# Side-chain swaps in a nanobody against a TerB family protein

The target is a TerB family tellurite resistance protein from a Sphingobacteriaceae bacterium: MFRKDYLQRQFEEFGKVLATILGFKKSGDMQSFENEIEKAVKTFTALELDALLKMDLESFEKMVKHNETLRPDQIKILADLFYERSFVFDKQEQAEDMKDMLSRAYFLYKRYTQELTANEFNLEVNYRLQMITEIIHQPNLQ

The starting nanobody: QVQLQESGGGLVQAGGSLRLSCAASGSLSNVIGDGWYRQAPGKQREFVAISLRGYTFYAGSVKGRFTISRDNAKNTVYLQMNSLEPEDTAVYYCNVFANSKLYWGQGTQVTVSA

The site is mostly helical. On the target, Phe87, Met98, Leu123, Tyr127, Met131 and Ile135 offer nonpolar surface, alongside acidic Glu84, Glu124 and Glu134. The nanobody's CDR2 loop covers the area around Phe87 and Met131, its CDR3 loop meets Tyr127, and its framework lies against Glu134.

All structures and binding effects described here are computed predictions, not laboratory measurements. Numbering is sequential along each chain and follows no antibody scheme.

## Trial 1: F57Y+F97W

With F57Y+F97W, the nanobody is predicted to bind far worse than the start. Its Phe57 in CDR2 normally nestles among target Met98, Ile135 and Leu141, while Phe97 in CDR3 meets target Leu123, Glu124 and Tyr127. A hydroxyl may be unwelcome in the first patch, or a larger ring in the second, but the variant cannot be placed reliably and neither swap can be singled out.

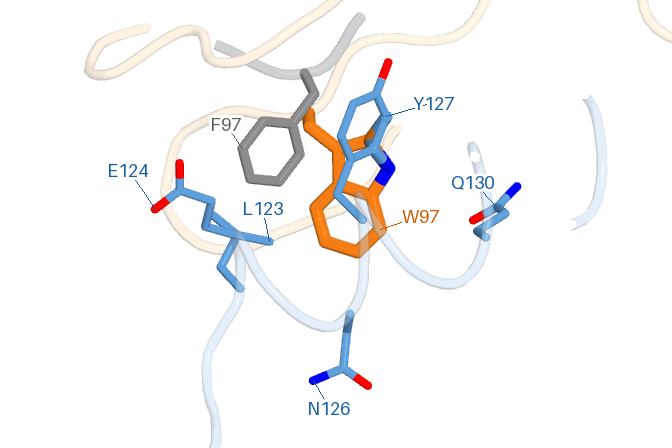
F97W near target Leu123, Glu124, Asn126, Tyr127 and Gln130, with the old side chain gray, the new one orange and target residues blue. Each close-up shows one of several predicted models, with close polar atoms joined by dashes; the discussion ignores those that don't recur across predictions.

## Trial 2: A59Y

The CDR2 swap A59Y is predicted to bind worse. Ala59 only grazes target Gln138. Tyrosine may need more room than is available, though its position is too uncertain to tell.

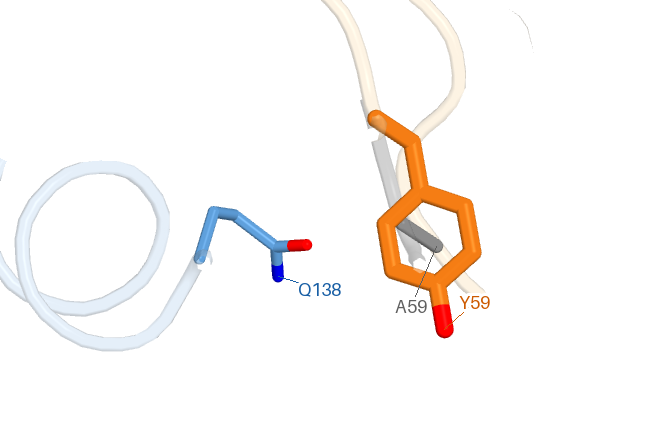
A59Y beside target Gln138.

## Trial 3: F97L

F97L gives a design predicted to bind far worse, so the start remains the best design so far. Leucine is still hydrophobic but lacks the flat ring that lies against target Leu123, Glu124 and Tyr127. No dependable complex emerges, but the result suggests that shape matters here.

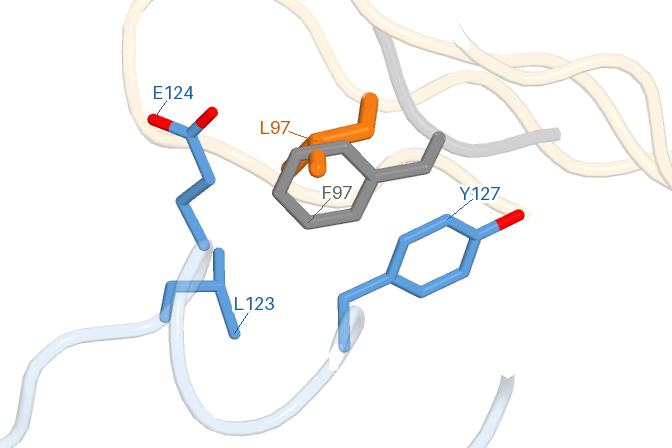
F97L with target Leu123, Glu124 and Tyr127.

## Trial 4: L52T+S100N

L52T+S100N is predicted to bind better and becomes the best design so far. In CDR2, the smaller Thr52 keeps leucine's contacts with target Phe87 and Met131. In CDR3, Asn100 brushes target Leu123, as serine does, and also Glu124. The binder's Ile32 now rests on target Tyr127, perhaps because the loops settle more closely. The gain cannot be assigned to either swap alone.

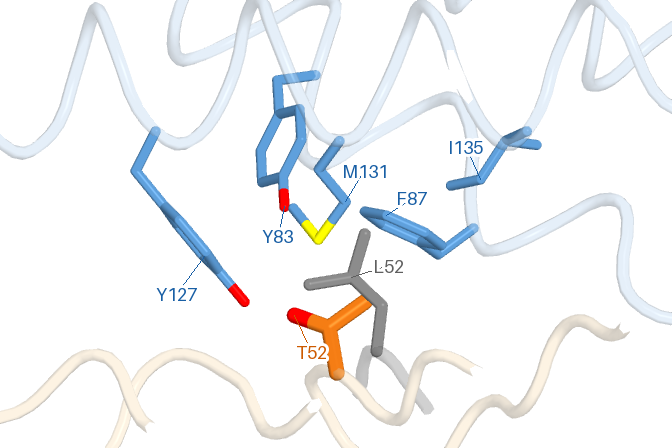
L52T among target Tyr83, Phe87, Tyr127, Met131 and Ile135.

## Trial 5: T56Q

Adding T56Q in CDR2 yields a design predicted to bind better, and the swap is kept. Thr56 hardly reaches target Gln142, whereas Gln56 forms a backbone hydrogen bond to target Lys91, which the binder's Tyr55 now also touches. Since the bond uses the backbone, glutamine may help by changing how the loop sits.

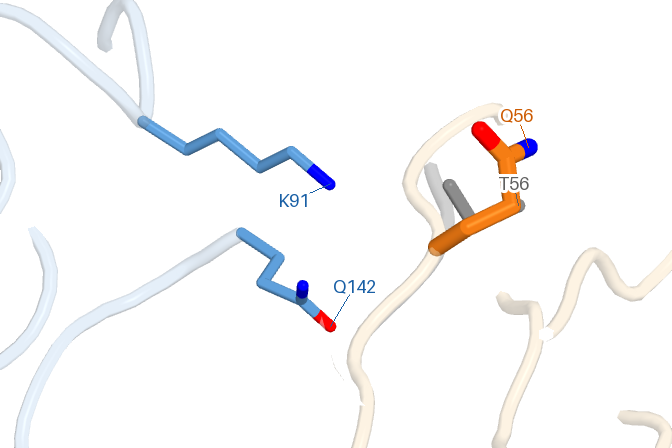
T56Q with target Lys91 and Gln142.

## Trial 6: I50F

I50F, also in CDR2, is predicted to bind far worse. Ile50 sits against target Met131, and phenylalanine extends to Tyr127 and Ile135 as well. However, binder Thr52 loses Met131, and binder Tyr55 loses both its hydrogen bond to the target's Phe89 backbone and its contact with Lys91. The bulky ring seems to gain contacts at its neighbours' expense.

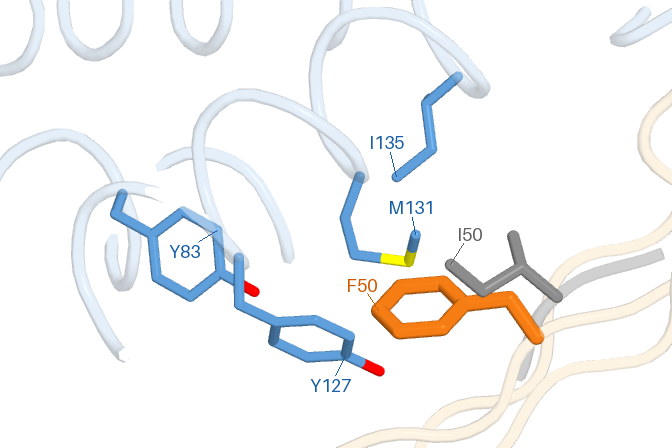
I50F among target Tyr83, Tyr127, Met131 and Ile135.

## Trial 7: I32E+F97Y

The pair I32E+F97Y is predicted to bind far worse. In CDR1, Ile32 lies against target Glu124 and Tyr127. Glu32 instead hydrogen-bonds to target Tyr83 and forms a salt bridge with Arg128, but approaches the negative charge of Glu84. Binder Tyr97 gives up target Leu123 and hydrogen-bonds to Arg128.

The whole nanobody shifts, separating its Phe47 from target Gln138 and its Thr52 from target Phe87. The new polar bonds apparently do not make up for the disruption.

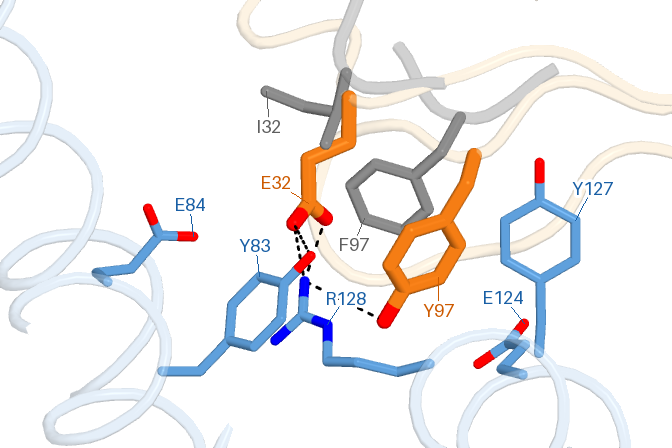
I32E+F97Y near target Tyr83, Glu84, Glu124, Tyr127 and Arg128, with the old binder overlaid on the new pose.

## Trial 8: I32E

Alone, I32E is also predicted to bind far worse. The modelled placement is unreliable, but trading a nonpolar contact with target Tyr127 for a negative charge near target Glu124 is a plausible cost.

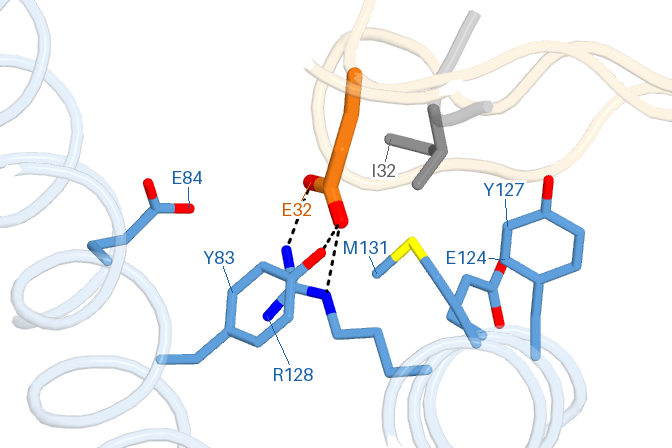
I32E with target Tyr83, Glu84, Glu124, Tyr127, Arg128 and Met131.

## Trial 9: F97Y

F97Y by itself is predicted to bind far worse too, so either half of the pair is enough to do harm. Tyrosine adds only a hydroxyl to the ring facing target Leu123, Glu124 and Tyr127. That group may be hard to accommodate, although there is no trustworthy structure to confirm it.

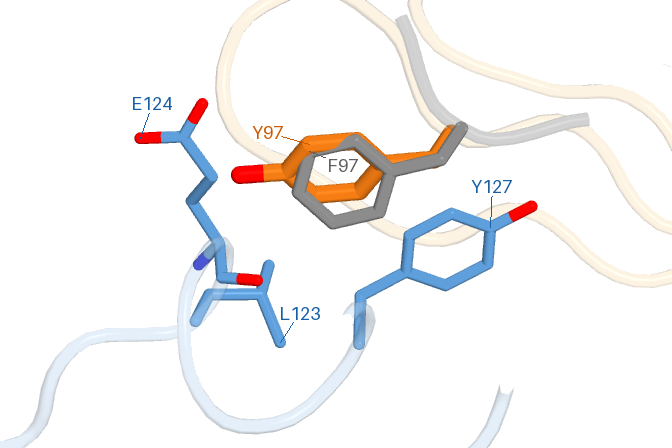
F97Y beside target Leu123, Glu124 and Tyr127.

## Trial 10: Y55G

With Y55G in CDR2, the design is predicted to bind far worse. Tyr55 hydrogen-bonds to the target backbone at Phe87 and Phe89 and presses against Phe87, Lys91 and Met98. Glycine removes the side chain and makes the loop more flexible, which may explain why the variant has no well-defined position on the target.

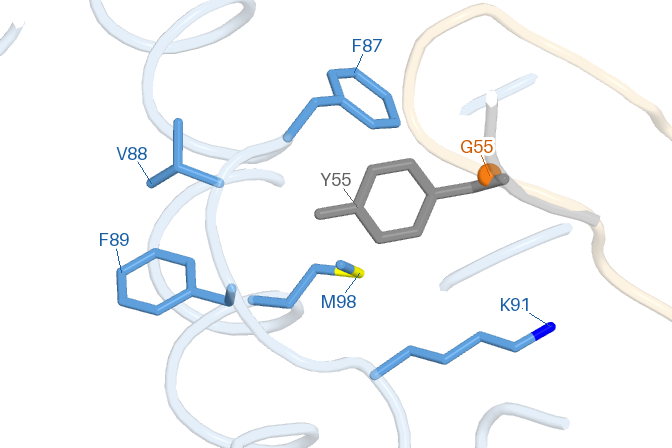
Y55G overlaid on the earlier design's pose, with target Phe87, Val88, Phe89, Lys91 and Met98.

## Trial 11: Y58R

The Y58R variant is predicted to bind worse. In CDR2, Tyr58 leans on the target's last residue, Gln142, while arginine hydrogen-bonds to that residue's backbone. Meanwhile, binder Tyr55 gains target Asp90 but loses Lys91, Met98 and its bond to Phe89. A hydrogen bond at the chain's end is probably poor compensation for unsettling Tyr55.

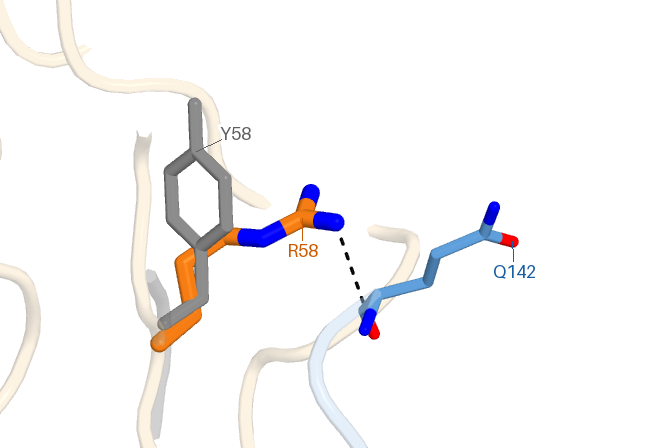
Y58R beside target Gln142.

## Trial 12: R53K

R53K in CDR2 is predicted to bind better and joins the best design so far. Like arginine, lysine forms a salt bridge with target Glu84, touches Phe87 and lies near positively charged Lys25. Unlike arginine, it stays clear of target Arg128. The likely benefit is less repulsion with the useful charge pairing intact.

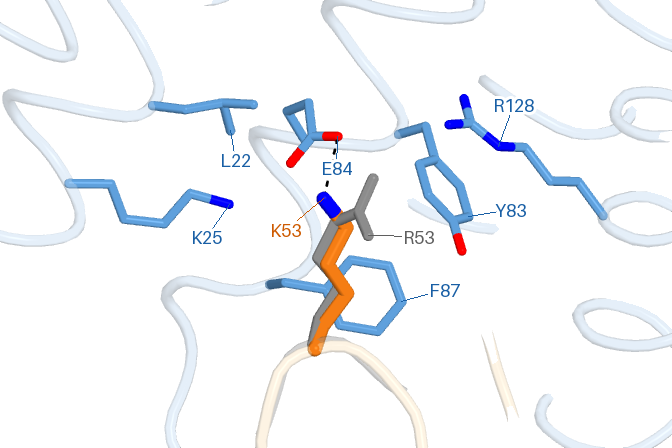
R53K among target Leu22, Lys25, Tyr83, Glu84, Phe87 and Arg128.

## Trial 13: F97Y with Lys53 in place

On the updated design, F97Y is again predicted to bind far worse. Tyr97 keeps target Tyr127 but exchanges Leu123 and Glu124 for Gln130. The nanobody moves, its Lys53 leaves target Phe87, and its Tyr55 loses the bond to target Phe89. A small change in CDR3 thus appears able to disturb CDR2.

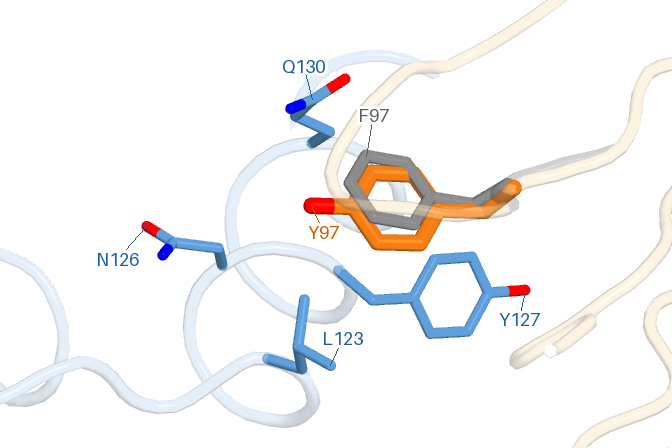
F97Y near target Leu123, Asn126, Tyr127 and Gln130, with the old binder overlaid on the new pose.

## Trial 14: G33K

Introducing G33K in CDR1 gives a nanobody predicted to bind far worse. Gly33 just skims target Tyr127. A long, charged side chain may not fit there, or the backbone may need glycine's flexibility. The complex is too uncertain to decide.

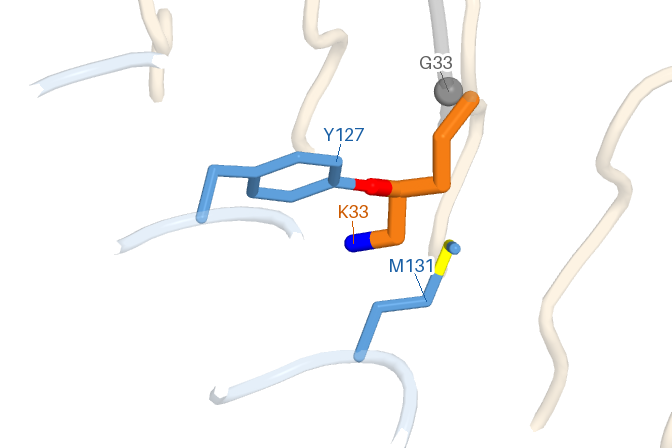
G33K with target Tyr127 and Met131.

## Trial 15: L102T

L102T in CDR3 is predicted to bind far worse. Leu102 lies against target Tyr127, which the shorter, more polar threonine scarcely reaches. Binder Tyr55 and Gln56 also lose their contacts with target Lys91, suggesting that leucine helps steady the wider interface.

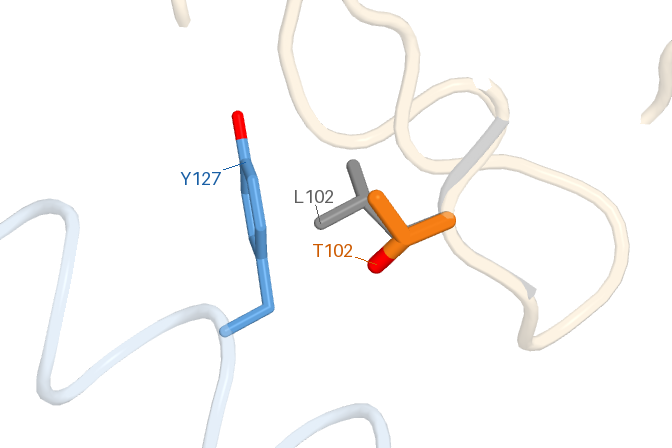
L102T beside target Tyr127.

## The final design: L52T+R53K+T56Q+S100N

The best design overall: QVQLQESGGGLVQAGGSLRLSCAASGSLSNVIGDGWYRQAPGKQREFVAISTKGYQFYAGSVKGRFTISRDNAKNTVYLQMNSLEPEDTAVYYCNVFANNKLYWGQGTQVTVSA

It is predicted to bind far better than the start, and its interface is modelled with confidence.

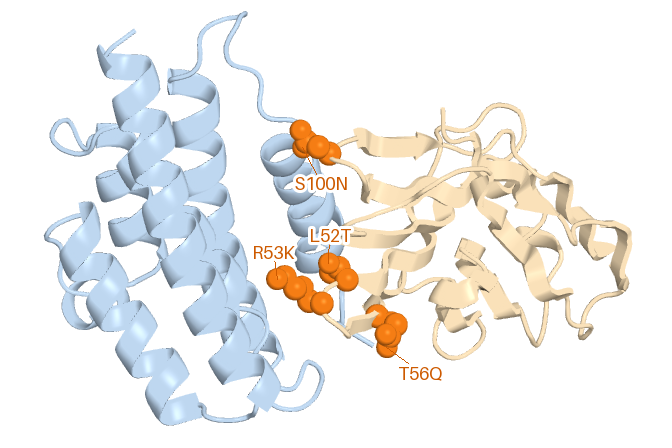
The whole final complex, with the target pale blue, the binder pale orange and the side chains from L52T+R53K+T56Q+S100N as orange spheres.

## What this target wants from a binder

The predictions favor nonpolar side chains around target Tyr127, supplied by binder Ile32, Phe97 and Leu102. Position 97 prefers phenylalanine to leucine or tyrosine, while tryptophan appears only in an unfavorable pair.

In CDR2, they favor Tyr55 against the target's Phe87 loop, with Gln56 beside it, and lysine at 53 to pair with target Glu84 while avoiding Arg128. Binder Ile50 and Thr52 cover target Met131, though threonine's benefit is seen only together with Asn100. Binder Phe57 covers target Met98, Ile135 and Leu141, and the untested framework residues Tyr37 and Phe47 meet target Glu134.

The predictions argue against giving the binder glutamate at 32, lysine at 33, arginine at 58, aromatic bulk at 50 or 59, or much smaller side chains at 55 or 102. Judge any new contact by what it displaces, especially around Tyr55.